# Designing a minibinder for an archaeal zinc ribbon protein

The surface this binder covers is a stretch of strands, flanked by loops and helices, where aromatic and aliphatic side chains mix with charged ones. It belongs to a zinc ribbon domain-containing protein from a Thermoprotei archaeon. The binder has 92 residues and four helices.

Target sequence: MSSLKPFKCPVCGAPLTPSQGQKFVKCDYCGSIIDVSTEKKREITWYYQPLGSENVQDKGVISLREALTLLEKLKISPQNPPNGIPEIIGFRDETGAFIEFTRYSQFLYDVRYEDVKNNEFLVGYDVPLFKAQQMLIDFLEGRELKWKNLLKPE

Starting binder: SLRKRILAIGLALILAAAEEVAARRRAGDPDDPAHRARINEQRRILLEALGALHARFPDAESLPEFNALFDFIQSLRLPENRPGFRNRKDLR

Here is the predicted structure of the unmutated complex.
């Protein structure tokens, strides 16, 4: 089920050849201890829908820091966006559940969470940035999603 | 401390404004779209103010009174037609 992936040392760029199931390897070149775990890592991919576009652009795997940057840089959509489509950024986990954000003001986000497998279709309106960041962190790290109580069925 | 006093003043000012919005919400027709838009706009201004206060005092989110004020302001929402997210079923 799991597969070995080639790794490069994030410190020096030297190739790493971890054994199957190995979590940590010492880089032969620089001596750094590198986490090469192939046990289930939470892989979050992101997607982007430009303002007014029906085309959702699937992107690759993203780190927490990159995701928080994208959330903060999400452009403010007009109240009546072209084609009824605001600018959207979203994040999907390995099960197909996702959280996505749109922004109609400098400080407030609208949030949508969907988990089709568990029949959850939730929305939140006018969520301040610090709460939206907390939601994103919890989702990306696989934490308990306590903020679901702030969201309502779509 | 001065830091705690500034936070308390900010929360008190936001609370006083939130109570005024709540009174206007009760006084108007909840089915009137113009009334709903006005209340929701005032509510958003309060949420932005609370977010700005949090940016200055990030540990405020651990305070029961901060969270109670946040929940109170969120509860003032009235239904509105707002462009939403695209239907995502054909993209799953």
């Amino acid at each position: 089920m799991s597969s070995l992936k080639p790794f490069k040392c994030p410190v020096c760029g030297a190739p790493l050849t971890p054994s199957q199931g190995q979590k940590f390897v010492k880089c032969d070149y620089c001596g750094s201890i590198i986490d090469v775990s192939t046990e289930k890592k939470r892989e979050i991919t992101w997607y982007y829908q430009p303002l007014g576009s029906e085309n959702v652009q699937d992107k690759g795997v993203i780190s927490l820091r990159e995701a928080l940057t994208l959330l903060e840089k999400l452009k403010i959509s007009p109240q009546n966006p072209p084609n009824g489509i605001p600018e959207i950024i979203g994040f999907r986990d390995e099960t197909g559940a996702f959280i996505e954000f749109t922004r109609y003001s400098q400080f407030l986000y609208d949030v949508r969470y969907e988990d089709v497998k568990n029949n959850e279709f939730l929305v939140g309106y006018d969520v301040p940035l610090f709460k939206a960041q907390q939601m994103l962190i919890d989702f990306l790290e696989g934490r308990e999603l306590k903020w679901k109580n702030l969201l309502k069925p779509e | 401390s001065l830091r705690k006093r500034i936070l308390a003043i900010g929360l008190a000012l936001i609370l006083a404004a939130a109570e005024e919005v709540a009174a206007r919400r009760r006084a108007g027709d909840p089915d009137d779209p113009a009334h709903r838009a006005r209340i929701n706009e005032q509510r958003r201004i309060l949420l932005e103010a609370l977010g700005a206060l949090h940016a200055r005092f990030p540990d405020a989110e651990s305070l029961p009174e901060f969270n109670a004020l946040f929940d109170f302001i969120q509860s003032l929402r009235l239904p509105e037609n707002r462009p939403g997210f695209r239907n995502r079923k054909d993209l799953r």

All structures and outcomes here come from computer prediction, not laboratory measurement. Each round mutates the reference, the best design so far, and is compared with it. Target residues are labelled as such; all others are the binder's.

## Helix 2

What does Q42S/A55D do in helix 2? It scores above the starting design and becomes the reference. Neither position holds a lasting target contact before or after, so there is no direct explanation. Elsewhere, Q74 gains a hydrogen bond to the backbone of target Y125, while E48 loses one to target S105.

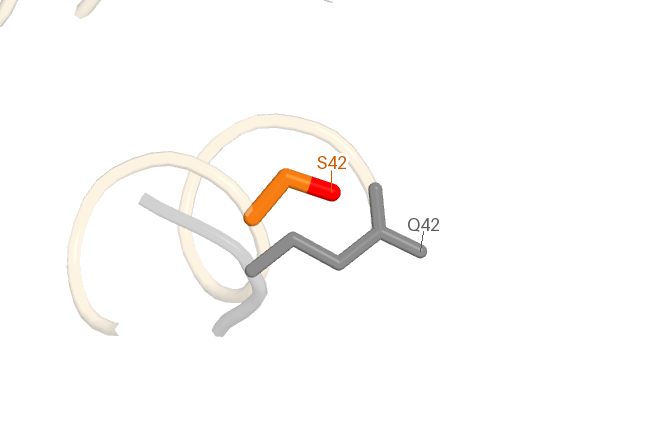
The Q42S site, with no target residue close enough to draw; close-ups show old side chains in gray, new ones in orange and target residues in blue. The close-ups each come from a single predicted structure, whose polar contacts are dashed; a bond that most other predictions lack is treated as absent in the text.

## Helix 4 and the target's strands

How does H54Q in helix 2 fare alongside R88L/D90Y in helix 4? The trio scores below the reference. Q54 still touches target F130, but L88 gives up arginine's salt bridge to target E100 and hydrogen bond to target Q49, and Y90 finds no partner. Any of the three could be responsible.

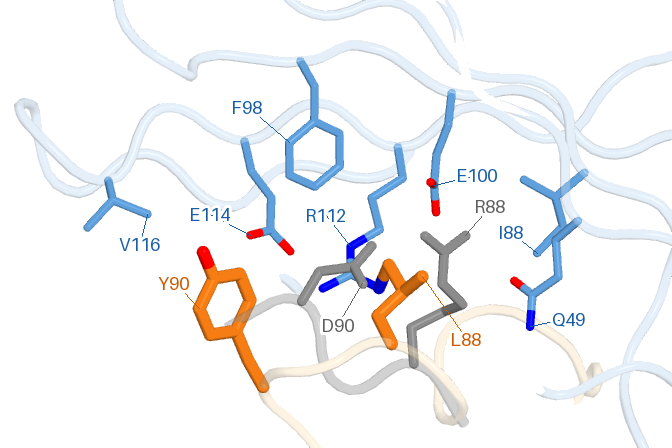
R88L/D90Y near target Q49, E100 and R112.

What about R88K/D90F at the same two helix 4 positions? It scores level with the reference, which stays. K88 pairs with target E154, while the F90 ring settles against target Q49, I88 and E100, perhaps making up for the departed arginine.

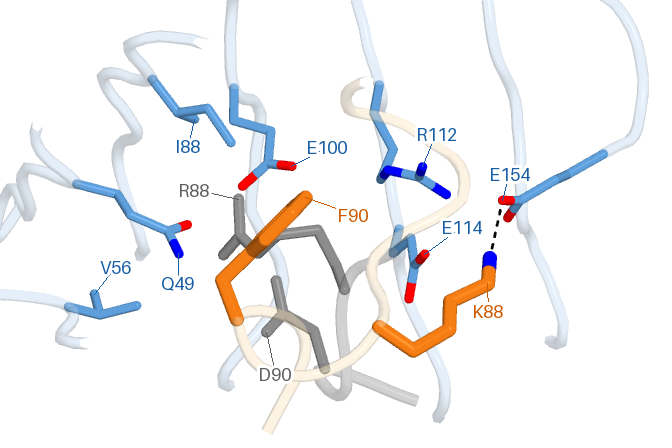
R88K/D90F with target Q49, I88, E100 and E154.

And R88P/R92Q, which removes two arginines near the tail? Again the score holds level, and the reference stays. P88 loses all of arginine's contacts, and position 92 has none either way. The salt bridge to target E100 therefore looks dispensable.

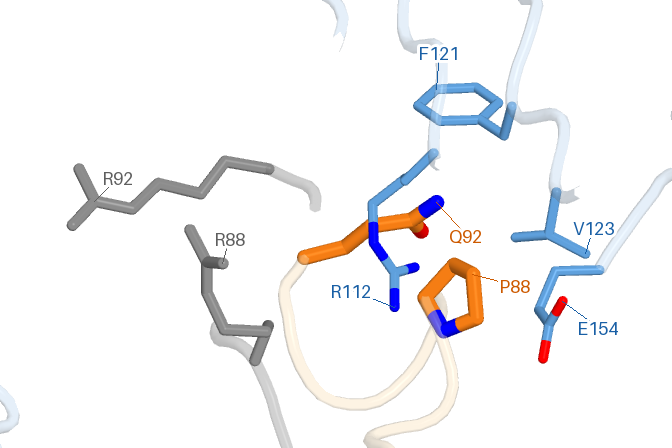
R88P/R92Q near target R112 and E154, with the old binder overlaid on the new pose.

What happens when L47D in helix 2 joins D90R/L91R? The design scores far below the reference. D47 puts a carboxylate beside target D126, where leucine had rested, and repulsion is a plausible cost. R90 forms salt bridges with target E114 and E154 but approaches the positive target R112, while R91 lies against target F98. New salt bridges alone do not ensure a better prediction.

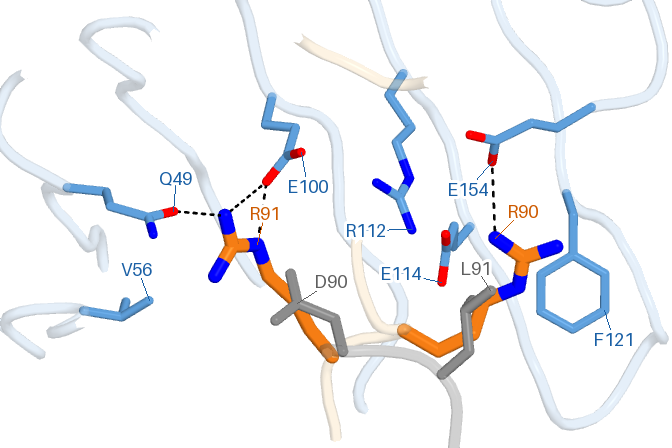
D90R/L91R near target R112, E114 and E154, with the old binder overlaid on the new pose.

How does R43M in helix 2 combine with F85L/R88Y? The set is expected to hurt. M43 loses the salt bridge to target D126, Y88 moves against target P86 and I88, and the binder repositions. F85 had spread across target E100, T102 and D110 through R112; L85 keeps only target T102 and adds a backbone hydrogen bond to target R112. That smaller footprint may contribute.

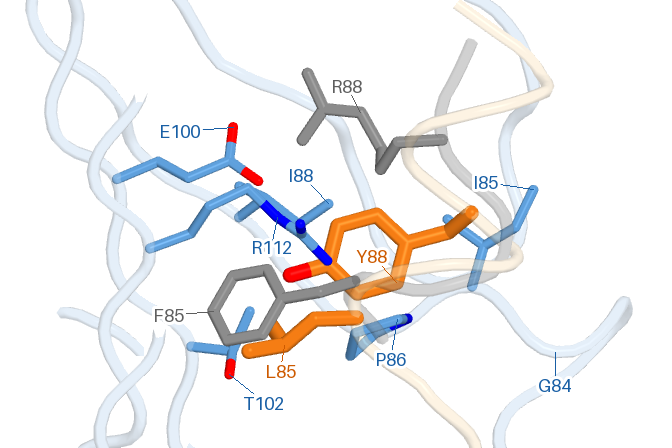
F85L/R88Y with target P86, I88, T102 and R112.

## The acidic patch

What follows from E48D in helix 2 and R82Q in the loop before helix 4? The pair scores far below the reference. The shorter D48 stays with target F107 but leaves target L108. Neutral Q82 touches target Y125 but surrenders salt bridges to target D110 and D126, and R44 also loses its bridge to the latter. Leaving these acids with fewer partners is a likely cost.

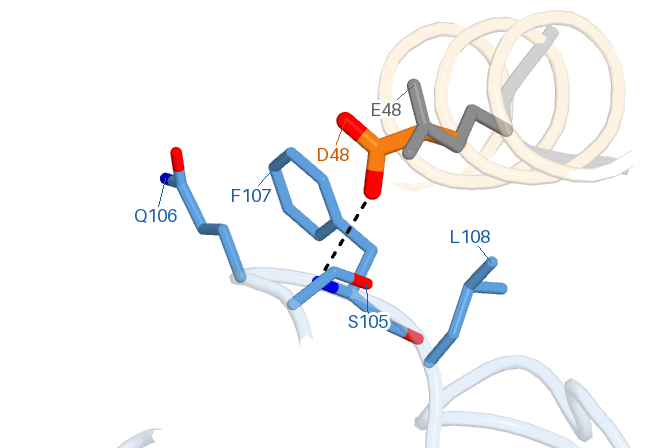
E48D beside target F107 and L108.

How about R82L, paired with L91I in helix 4? This is expected to hurt too. I91 reaches target V56, but L82 loses both salt bridges and its contact with target Y104. Leucine seems a poor match for this acidic, tyrosine-lined spot.

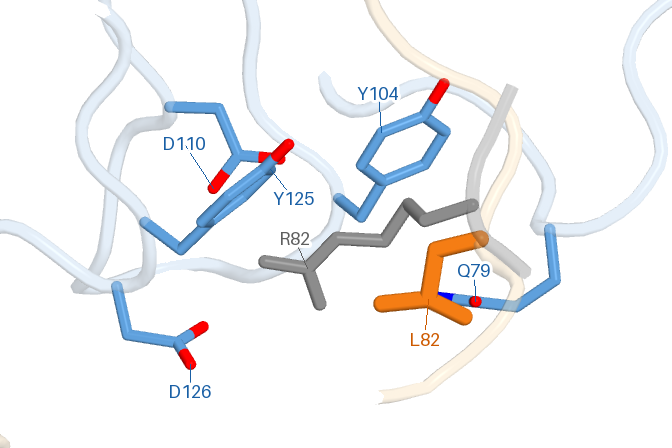
R82L near target Y104, D110, Y125 and D126.

## Helices 2 and 3 beside the target's helix

What comes of E20R/L47N/L69I, spread over the first three helices? It scores above the reference and replaces it. Positions 20 and 69 stay clear of the target. N47 hydrogen-bonds to the backbone of target D126 and rests against target P128, while L50 and L63 gain contact with target F130. Unlike the earlier aspartate, asparagine offers a hydrogen-bond donor without a negative charge, which may explain the gain, although it is never tested alone.

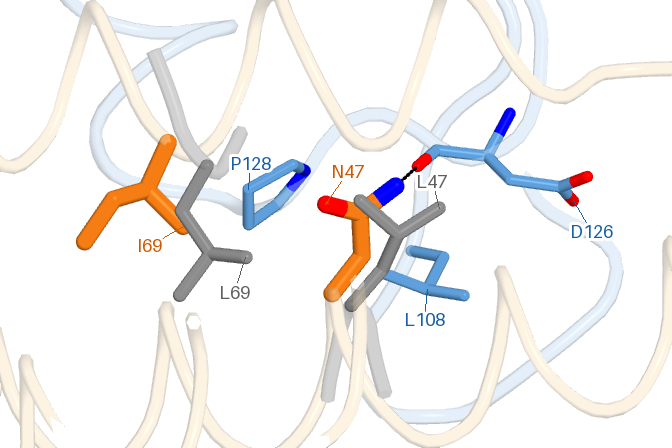
L47N/L69I, with target L108, D126 and P128.

What do two isoleucines in helix 3, F66I/Q74I, bring? They score far below the reference. I66 still meets target F130. I74 touches target V127 and L150 but cannot make glutamine's hydrogen bond to the backbone of target Y125. The binder shifts and R44 loses contacts, suggesting that the ring, the amide or both help hold it in place.

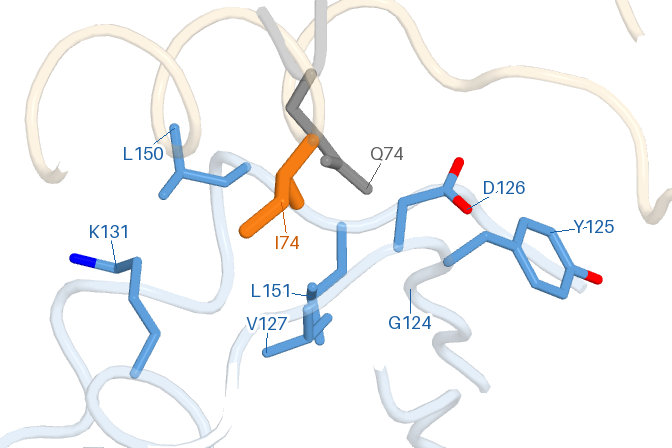
Q74I among target Y125, V127 and L150.

## Around the loop and helix 4

What about D71F in helix 3 with F85M in helix 4? The score is essentially unchanged, so the reference stays. Either residue at 71 touches target L150. M85 covers less ground than phenylalanine but keeps target D110, V111 and R112, bonding to the last through the backbone. Its longer reach may explain why it seems better tolerated than leucine.

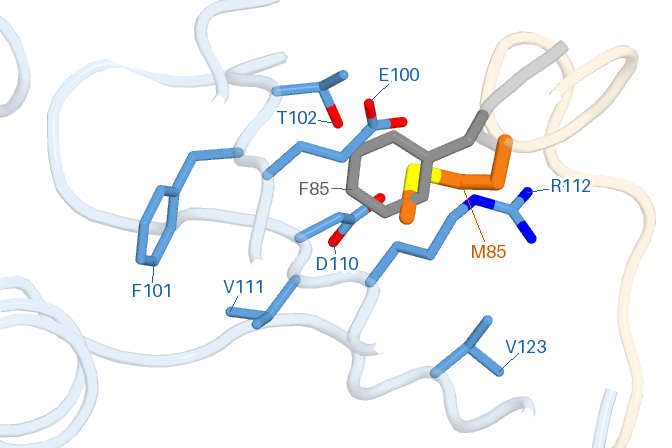
F85M against target D110, V111 and R112.

How does R82H/P83V fare where the loop enters helix 4? It scores on a par with the reference and is not kept. H82 loses both salt bridges but lies against target Y104 and Y125, while V83 touches target P81 and Y104. So arginine is not essential here: a ring contacting both tyrosines, which neither glutamine nor leucine managed, may compensate.

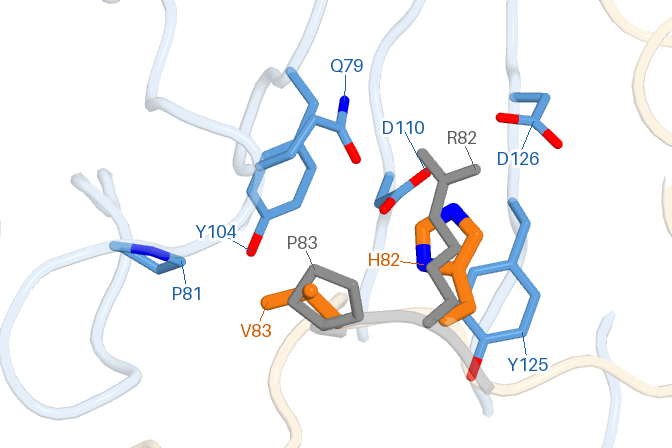
R82H/P83V with target P81, Y104 and Y125.

What if two helix 4 arginines become leucines, as in R86L/R88L? No clear change is predicted, and the reference stays. L86 loses only a glancing contact. L88 trades the salt bridge to target E100 for contact with target P86 and I88, and R92 reaches target Y47, Q49 and F98. Position 88 again appears flexible.

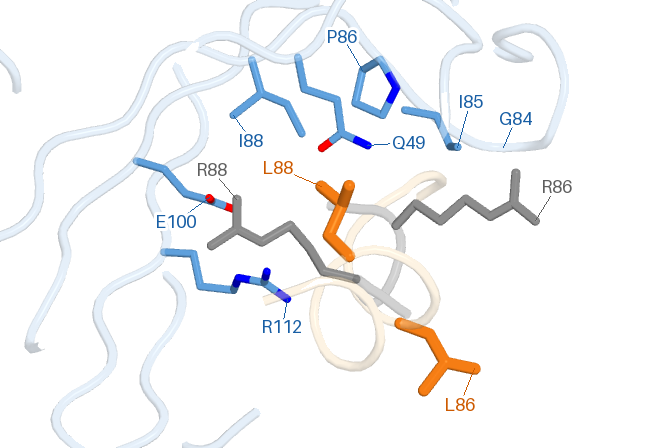
R86L/R88L near target P86, I88, E100 and R112.

## The edges of the interface

What does R43M do when paired with E65R in helix 3? The pair is expected to help and becomes the reference. M43 gives up bonds to target Y125 and D126, and neither new side chain holds on to the target. Elsewhere, A52 and D55 meet target F107, and D71 gains a salt bridge to target K131. Any benefit looks indirect, and since R43M also appeared in a lower-scoring set, it cannot take the credit alone.

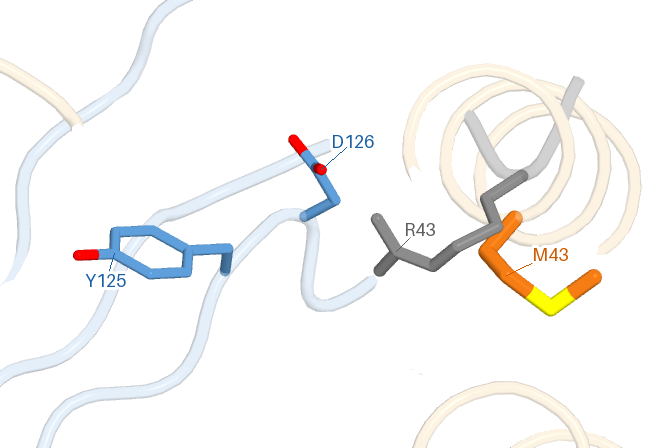
R43M near target Y125 and D126.

How about L63E in helix 3 with K89R in helix 4? It scores far below the reference. R89 gains a salt bridge to target E114, but E63 loses leucine's light touch on target F130 and Q134. The hydrogen bonds from N47 and Q74 to the target backbone disappear, as does D71's salt bridge. A charge beside the aromatic patch may unsettle this whole side.

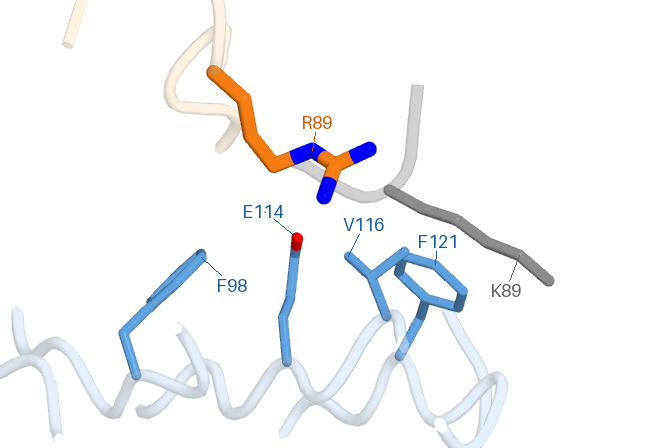
K89R near target E114 and F121, with the old binder overlaid on the new pose.

What does H54E in helix 2 do together with N87H in helix 4? It is expected to hurt, so the reference stands. E54 still touches target F130, and H87 loses just a faint contact with target N83, so the contacts explain little. Both replacements of H54 occur in lower-scoring sets, hinting that a ring suits this position.

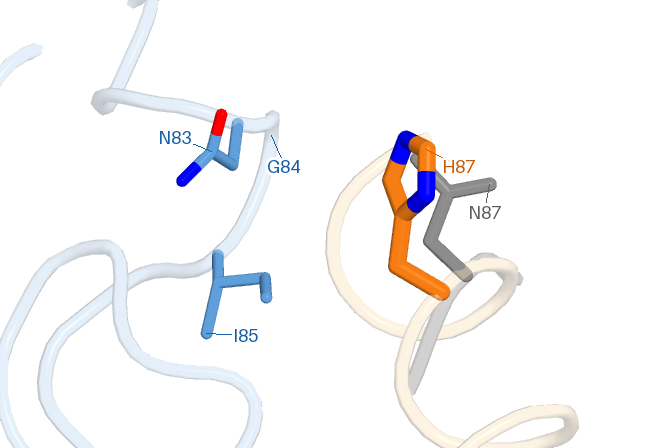
N87H near target N83, G84 and I85.

## What the target wants

The best design carries E20R/Q42S/R43M/L47N/A55D/E65R/L69I. It scores far above the start, and its interface is predicted with confidence.

Its sequence: SLRKRILAIGLALILAAAERVAARRRAGDPDDPAHRARINESMRILNEALGALHDRFPDAESLPRFNAIFDFIQSLRLPENRPGFRNRKDLR

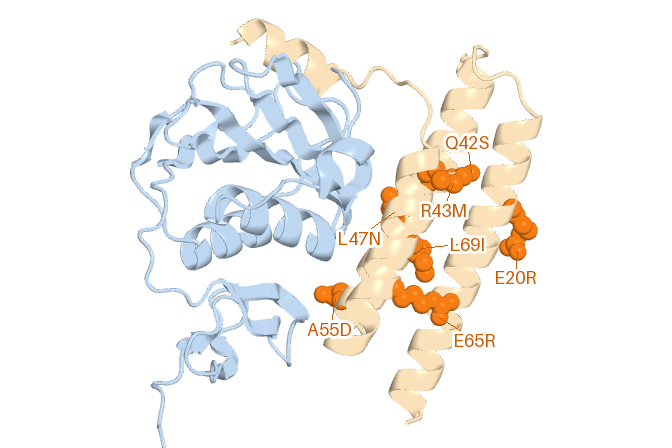
The final complex, with the target in pale blue, the binder in pale orange and side chains that differ from the start as orange spheres.

Because mutations came in groups, preferences at single positions remain inferences. The predictions favor rings and nonpolar side chains around target F130, supplied by L50, H54 and F66, with F70 covering nearby target P128 and L150. They favor neutral amides at 47 and 74 that hydrogen-bond to the backbone of target D126 and Y125. The best design also sets E48, A52 and D55 against target F107, and pairs D71 with target K131.

Position 82 appears to want arginine for target D110 and D126, or histidine against the neighboring tyrosines. Position 85 suits phenylalanine or methionine spanning target D110 through R112, while position 88 tolerates varied chemistry.

The predictions argue against acids at 47, 54 or 63, glutamine or leucine at 82, and isoleucines at 66 and 74 together. Above all, they disfavor gaining contacts at the binder's tail while giving up its hold around target Y125, D126 and F130.